# Antibody variants against Cronobacter AriR

Target, the two-component-system connector protein AriR from Cronobacter: MSPITSETAISVALPDAALADYFHRAGDKLAQEAALLGQIVQSMVSDGAALTHKTIIQQLLDELETTKDVAMGDVIRRTLGIVVDHTLDDR

Starting antibody Fv, numbered sequentially along each chain: VH: QVQLVQSGAEVKKPGASVKVSCKAFGYISNSSVFHWVRQAPGQGLEWVGWILPSGGITRYAQKFQGRVTMTRDTSISTAYMELSRLRSDDTAVYYCARNSFVFPDDDTSWGQGTMVTVSS VL: DIQMTQSPSSVSASVGDRVTIACQASQYINDYLNWYQQRPGKAPQLLIYKASNLRSGVPSRFSGSGSGTDFTLTINSLQPEDFATYYCQQDGKLPVTFGGGTKLEIK

Backbone model:
Amino acid sequence: MSPITSETAISVALPDAALADYFHRAGDKLAQEAALLGQIVQSMVSDGAALTHKTIIQQLLDELETTKDVAMGDVIRRTLGIVVDHTLDDR
Amino acid sequence: QVQLVQSGAEVKKPGASVKVSCKAFGYISNSSVFHWVRQAPGQGLEWVGWILPSGGITRYAQKFQGRVTMTRDTSISTAYMELSRLRSDDTAVYYCARNSFVFPDDDTSWGQGTMVTVSS
Amino acid sequence: DIQMTQSPSSVSASVGDRVTIACQASQYINDYLNWYQQRPGKAPQLLIYKASNLRSGVPSRFSGSGSGTDFTLTINSLQPEDFATYYCQQDGKLPVTFGGGTKLEIK
Repeated sequence: MSPITSETAISVALPDAALADYFHRAGDKLAQEAALLGQIVQSMVSDGAALTHKTIIQQLLDELETTKDVAMGDVIRRTLGIVVDHTLDDR
Repeated sequence: QVQLVQSGAEVKKPGASVKVSCKAFGYISNSSVFHWVRQAPGQGLEWVGWILPSGGITRYAQKFQGRVTMTRDTSISTAYMELSRLRSDDTAVYYCARNSFVFPDDDTSWGQGTMVTVSS
Repeated sequence: DIQMTQSPSSVSASVGDRVTIACQASQYINDYLNWYQQRPGKAPQLLIYKASNLRSGVPSRFSGSGSGTDFTLTINSLQPEDFATYYCQQDGKLPVTFGGGTKLEIK
């Protein structure tokens, strides 16, 4: 089974057109952020985990707490900001 | 600029709980986060935790895990911190601070602080 | 947890002096280092975020520098209103941690 691209994984698992469009418009500027988010989405889909903005944010926070790679930490922070900015406040 | 106003001082006995409120006046974006930071008399600053009101997502410093609960009521732009099983070394001024989700930036603001005194 | 070591713990200086305050992290934190000013009896106020970005409204005599583990807050041409305690704070890893503070006294 071929790996799903980061943009495709986001579009399929998260039918949030605004988020997918944001990464598409950014192109190479956010390539690492898109790749990280896509990997998280693919992993959660493969595991049968609930896939919501909240669960994605929790996973990104867990990654930030455990990573020792400073550059990856920067990518995680930027990805968190993007996801939170596209999260609807239902309260 | 967002202004944060906290609830008034509290005097508690050991073993009790305290709930401090932090009301925001001004525009609050989805990406805002509320931190709670305390300062014991004559001591430095200590991070207690934070809450992202969007989704109610929280993170707590390990030493407070199991004793602190952070909540919010978005309808009145208010964040809360409740600390249970109080001890004398919980005596401190408790501050709320609001900033961008990830970390402090140009629109960071702090509440005036709430003195919590725990004594027999 | 990342330990933040501030030095000196206190300093006395004259109006017009240049003062530097050092902050060292126990691990690499890139540039995720913030500086706060706290006047007696008041809440902390953000001066500088992400090592070197001056908050709007903060006088240009304040500046921050550094990355990785070693950071510096500099106050050029010290003014009487700069009497306060200064804290560094890292947010590169949770939990958020603060330095011990530097009390600045104006002669």

All structures and binding outcomes here are computed predictions rather than measurements.

## Variant 1

Problem: How does heavy-chain p.Ser31Val + light-chain p.Tyr32Thr compare with the start?

Solution: It is a far poorer predicted binder and cannot be placed reliably on the target. Light-chain Tyr32 had hydrogen-bonded to target Asp74 and rested against Arg77, while heavy-chain Ser31 only grazed target Val84 and Asp85. Losing the tyrosine is the likelier cause, though neither mutation is isolated.

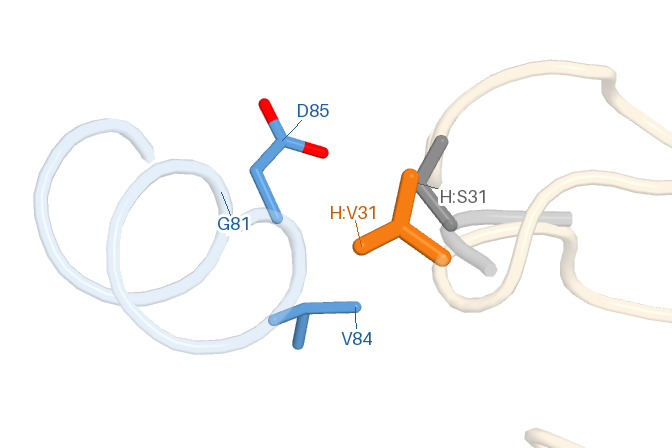
Heavy-chain p.Ser31Val, overlaid on the earlier pose near target Gly81, Val84 and Asp85, with the old side chain gray, the new one orange and the target blue. Dashes in these pictures mark polar contacts in a single prediction; the discussion ignores those that don't recur across predictions.

## Variant 2

Problem: What does light-chain p.Leu94Ile do to the starting design?

Solution: It is expected to help and becomes the running best. Both isomers lie against target Glu65. Elsewhere, the heavy chain gains contacts with target Leu80, Thr87 and Asp89, while some antibody contacts with target Gln58 and Asp74 disappear. No single contact explains the gain.

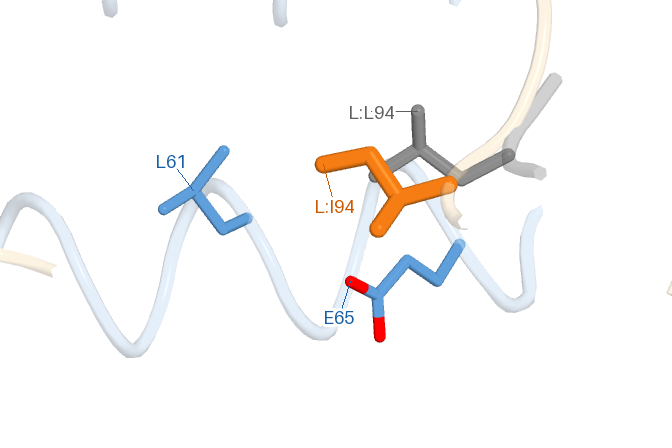
Light-chain p.Leu94Ile with target Leu61 and Glu65.

## Variant 3

Problem: How does adding heavy-chain p.Gly55Ser + p.Phe101Leu fare?

Solution: The pair outperforms the running best in silico and is carried forward. Heavy-chain Ser55, like the glycine, only brushes target Lys54. Heavy-chain Leu101 keeps the hydrophobic contact with target Leu80 but gives up Leu61 and Val84. Heavy-chain Asn30 gains a hydrogen bond to the target Val84 backbone, possibly offsetting packing lost here and elsewhere.

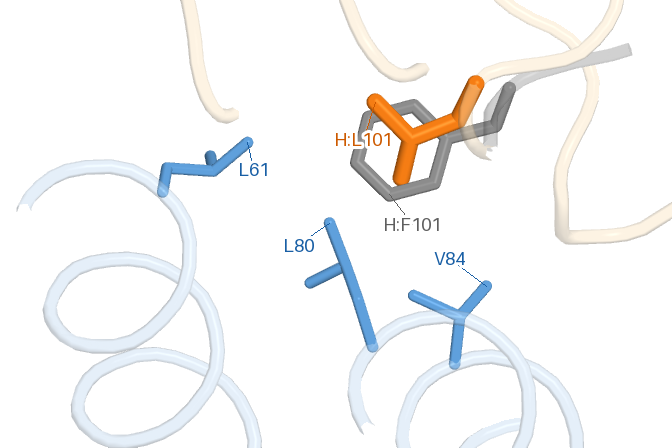
Heavy-chain p.Phe101Leu with target Leu61, Leu80 and Val84.

## Variant 4

Problem: What follows from heavy-chain p.Ile57Trp + light-chain p.Lys93Gly?

Solution: The calculation strongly disfavors the pair and yields no dependable binding pose. Heavy-chain Ile57 had nestled against target Lys54, Ile57 and Gln58, and light-chain Lys93 had hydrogen-bonded to the target backbone at Leu64 and Thr67. Tryptophan may crowd the first site, and glycine removes the side chain at the second. Either could be responsible.

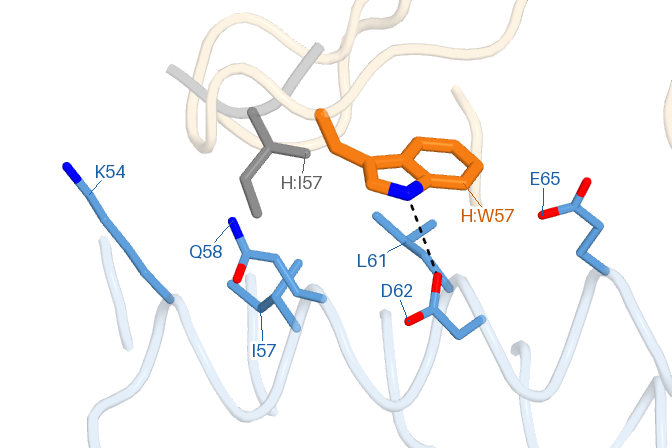
Heavy-chain p.Ile57Trp with target Lys54, Ile57, Gln58 and Leu61.

## Variant 5

Problem: Does the reversal, light-chain p.Ile94Leu, matter now?

Solution: Predicted binding is about the same, and isoleucine stays. Either side chain meets target Glu65, and isoleucine's earlier advantage does not show in this background.

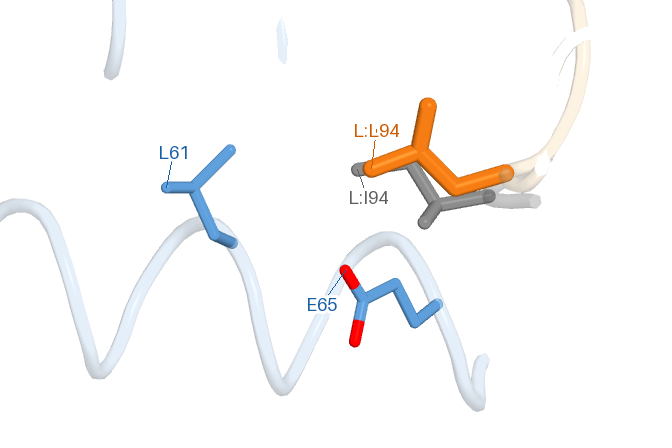
Light-chain p.Ile94Leu with target Leu61 and Glu65.

## Variant 6

Problem: What is the effect of light-chain p.Asn30Ser?

Solution: The prediction hardly moves, so asparagine remains. The shorter serine only skims target Val70, where asparagine made fuller contact, suggesting that this packing contributes little.

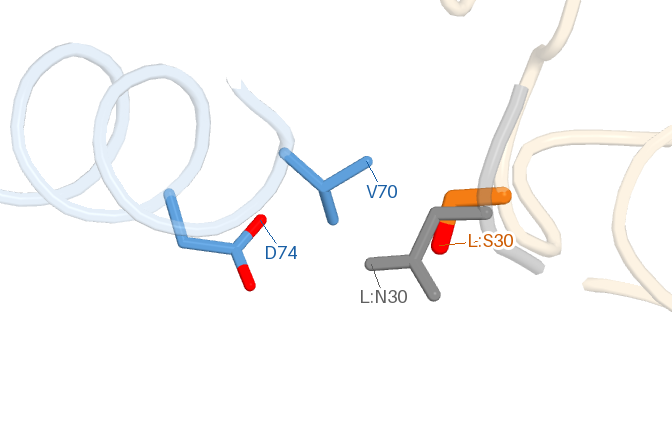
Light-chain p.Asn30Ser with target Val70 and Asp74.

## Variant 7

Problem: How does heavy-chain p.Ser55Gly compare with the running best?

Solution: It is expected to be a weaker binder. Glycine makes a backbone hydrogen bond to target Lys54, which serine only brushed, but heavy-chain Asn30 loses its bond to target Val84. This reversal isolates a benefit of serine, perhaps an indirect one from restraining the loop.

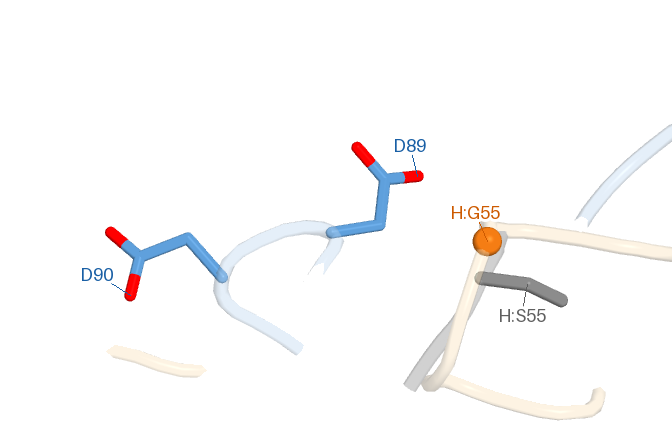
Heavy-chain p.Ser55Gly with target Asp89 and Asp90.

## Variant 8

Problem: What happens with light-chain p.Tyr28Asn?

Solution: It roughly ties in silico and is not kept. The tyrosine ring rests on target Val70, which asparagine scarcely reaches. Again, a contact with this valine appears dispensable.

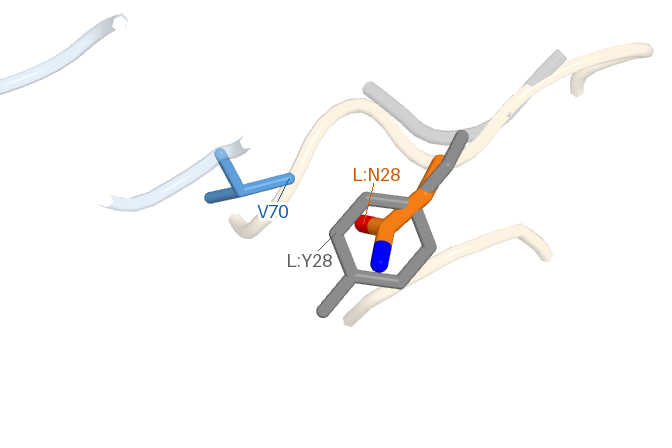
Light-chain p.Tyr28Asn with target Val70.

## Variant 9

Problem: How does light-chain p.Gly92Leu fare?

Solution: It is a better predicted binder and becomes the running best. Both residues hydrogen-bond to target Arg77 through their backbone, and heavy-chain Arg59 now also leans against target Glu65. Leucine adds no contact of its own, so it may act by making its loop less flexible.

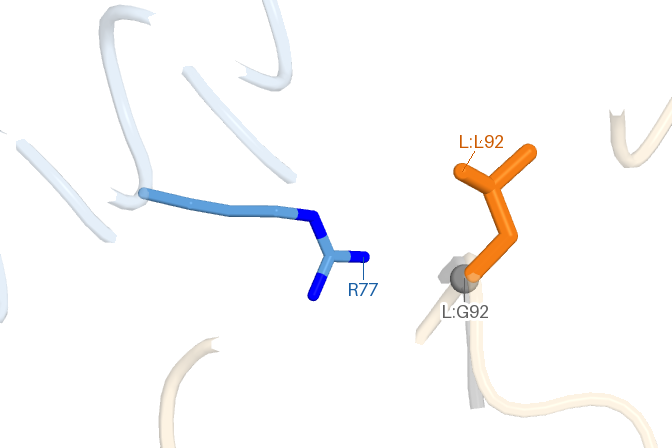
Light-chain p.Gly92Leu with target Arg77.

## Variant 10

Problem: With light-chain Leu92 in place, what does light-chain p.Ile94Leu do?

Solution: Computed binding is essentially unchanged, and isoleucine is retained. Leucine meets target Glu65 more lightly, yet the position seems to accept either isomer.

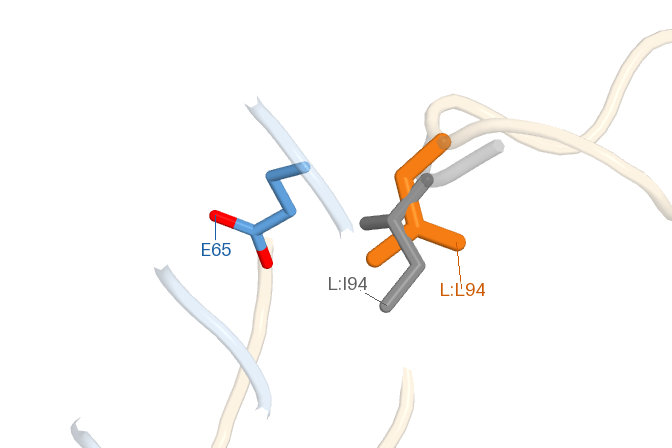
Light-chain p.Ile94Leu with target Glu65.

## Variant 11

Problem: What is predicted for heavy-chain p.Ser55Asp + p.Phe103Pro?

Solution: The pair is expected to hurt greatly. Phenylalanine lay against target Arg77 and Arg78, whereas proline only grazes Arg77. Aspartate, like serine, makes only glancing contacts. Heavy-chain Asn30, Ile57 and Arg59 also lose interactions with target Val84, Leu61 and Gln58, respectively. The missing ring, or a new negative charge near target Asp90, could be to blame.

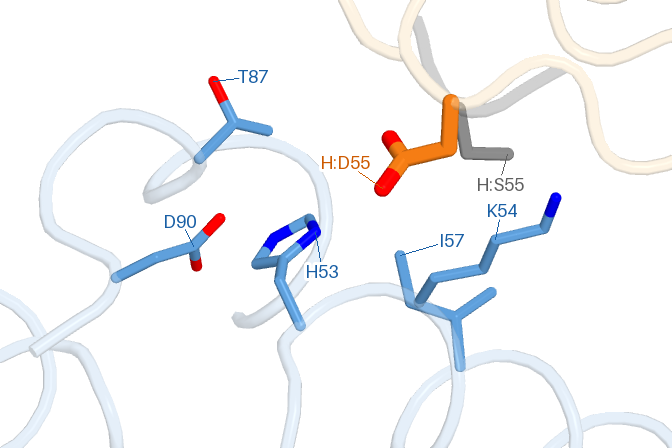
Heavy-chain p.Ser55Asp with target His53, Lys54, Ile57, Thr87 and Asp90.

## Variant 12

Problem: What does heavy-chain p.Ser55Leu do?

Solution: It underperforms in silico. Unlike serine, leucine reaches target Thr87 and Arg91 and forms a backbone hydrogen bond to target Lys54. However, the same heavy-chain interactions with target Val84, Leu61 and Gln58 are lost as in variant 11. The added bulk may displace more useful neighbors.

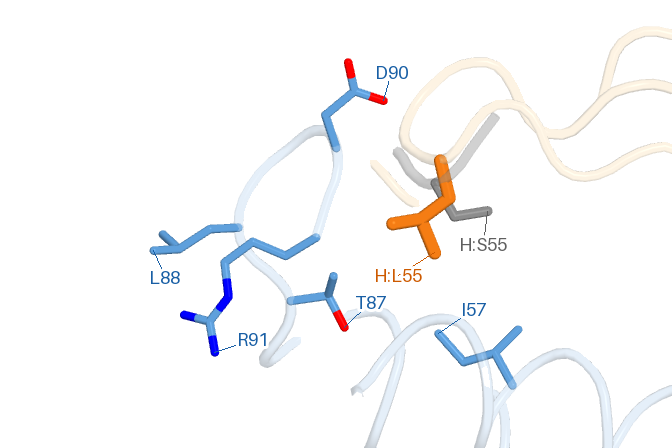
Heavy-chain p.Ser55Leu with target Ile57, Thr87, Asp90 and Arg91.

## Variant 13

Problem: Does heavy-chain p.Asp106Gly alter predicted binding?

Solution: The calculation shows little difference, so aspartate stays. Neither residue touches the target consistently. Light-chain Asp91 loses its backbone hydrogen bond to target Arg77, at no evident cost.

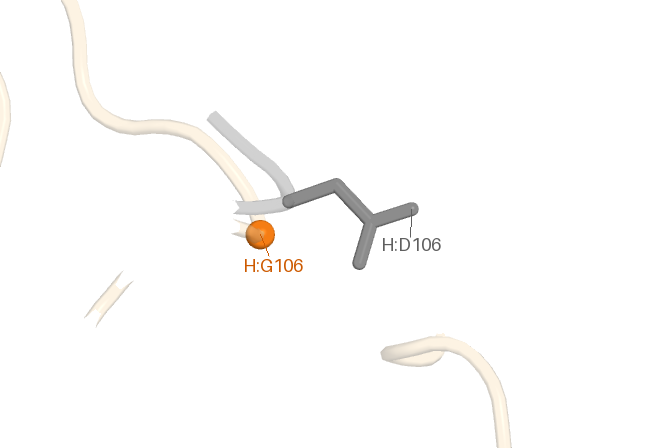
Heavy-chain p.Asp106Gly, with no target residue close enough to draw.

## Variant 14

Problem: How does light-chain p.Asp91Tyr compare?

Solution: It is disfavored by the calculation. The backbone hydrogen bond to target Arg77 survives, but heavy-chain Ile57 and Arg59 lose their packing against target Leu61 and Glu65, respectively. The large ring may shift how the antibody sits on that helix.

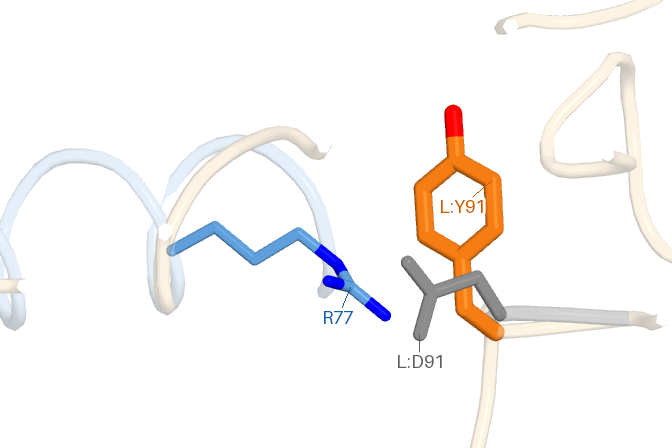
Light-chain p.Asp91Tyr with target Arg77.

## Variant 15

Problem: What comes of heavy-chain p.Ser31Gly?

Solution: Modelled binding stays level, and serine is kept. Both residues only skim target Val84 and Asp85, so the hydroxyl seems unnecessary. This does not establish whether the bulkier valine of variant 1 fits.

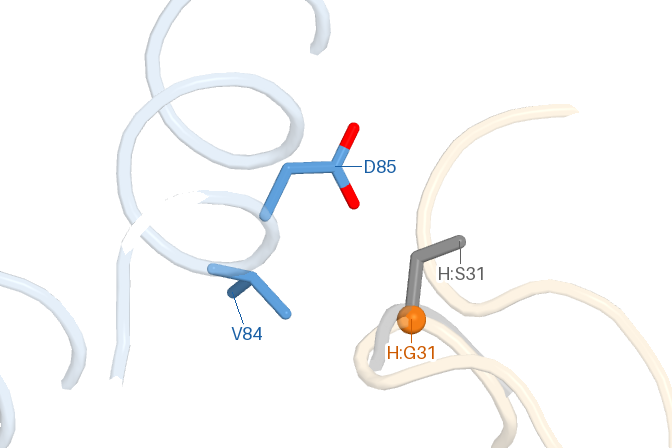
Heavy-chain p.Ser31Gly with target Val84 and Asp85.

## Variant 16

Problem: How does heavy-chain p.Phe103Asp + light-chain p.Lys93Arg fare?

Solution: The result is a poorer predicted binder. Arginine preserves lysine's hydrogen bonds to the target backbone at Leu64 and Thr67. Aspartate, despite its complementary charge, fails to replace the ring's contacts with target Arg77 and Arg78. Heavy-chain Val102 and Asn30 also lose hydrogen bonds. Removing phenylalanine is the likelier cause, though it is not tested alone.

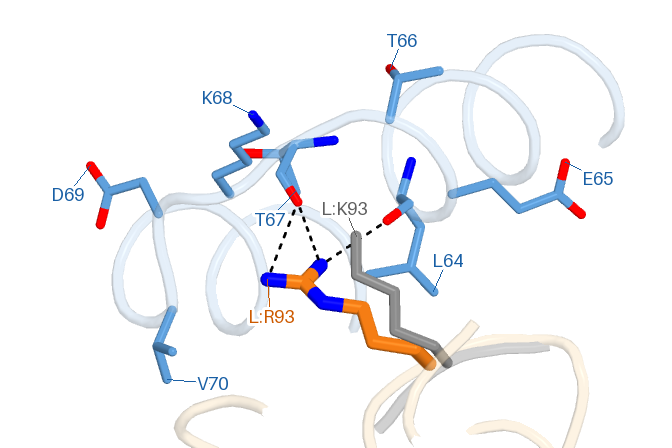
Light-chain p.Lys93Arg with target Leu64 through Val70.

## Variant 17

Problem: What is the effect of light-chain p.Lys93Tyr?

Solution: It is expected to be a much weaker binder. Tyrosine only brushes target Leu64 and Thr67, losing lysine's hydrogen bonds, and heavy-chain Ile57 parts from target Leu61. A flexible, positively charged donor probably suits these backbone carbonyls far better than a rigid ring.

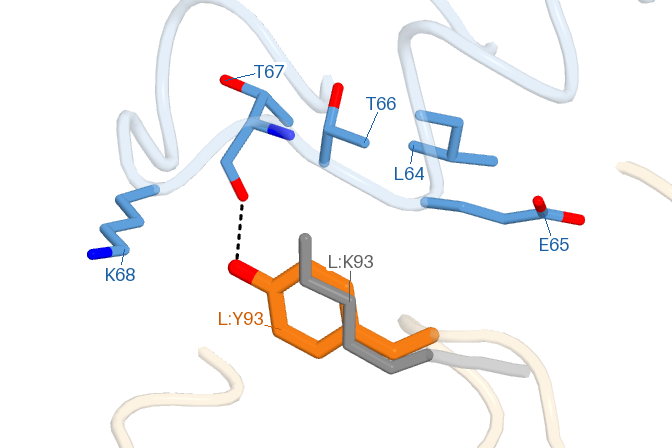
Light-chain p.Lys93Tyr with target Leu64 through Lys68.

## What the predictions favor

The overall best is variant 9: VH: QVQLVQSGAEVKKPGASVKVSCKAFGYISNSSVFHWVRQAPGQGLEWVGWILPSSGITRYAQKFQGRVTMTRDTSISTAYMELSRLRSDDTAVYYCARNSLVFPDDDTSWGQGTMVTVSS VL: DIQMTQSPSSVSASVGDRVTIACQASQYINDYLNWYQQRPGKAPQLLIYKASNLRSGVPSRFSGSGSGTDFTLTINSLQPEDFATYYCQQDLKIPVTFGGGTKLEIK

It carries heavy-chain p.Gly55Ser + p.Phe101Leu and light-chain p.Gly92Leu + p.Leu94Ile. It is a far better predicted binder than the start, with an interface modelled at moderate confidence.

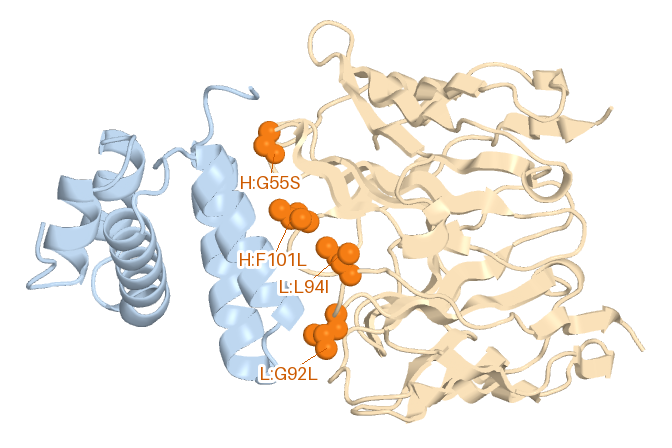
The final complex, with the target pale blue, the binder pale orange and side chains that differ from the start as orange spheres.

The predictions favor a binder that surrounds target Arg77 with aromatic rings (heavy-chain Phe103 and light-chain Tyr32) and backbone hydrogen bonds. They also favor a long, positive donor at light-chain 93 for the target backbone at Leu64 and Thr67. In the best model, hydrophobic heavy-chain Trp50 and Ile57 cover target Leu61, heavy-chain Leu101 and Val102 cover target Leu80, and heavy-chain Arg59 forms salt bridges with target Asp62 and Glu65.

Serine at heavy-chain 55 and leucine at light-chain 92 appear to support this arrangement indirectly, while light-chain 28, 30 and 94 and heavy-chain 31 and 106 tolerate some change. The calculations argue against tyrosine at light-chain 91 or 93 and glycine or leucine at heavy-chain 55. On evidence from paired mutations only, they also caution against enlarging heavy-chain Ile57 or removing either ring beside target Arg77.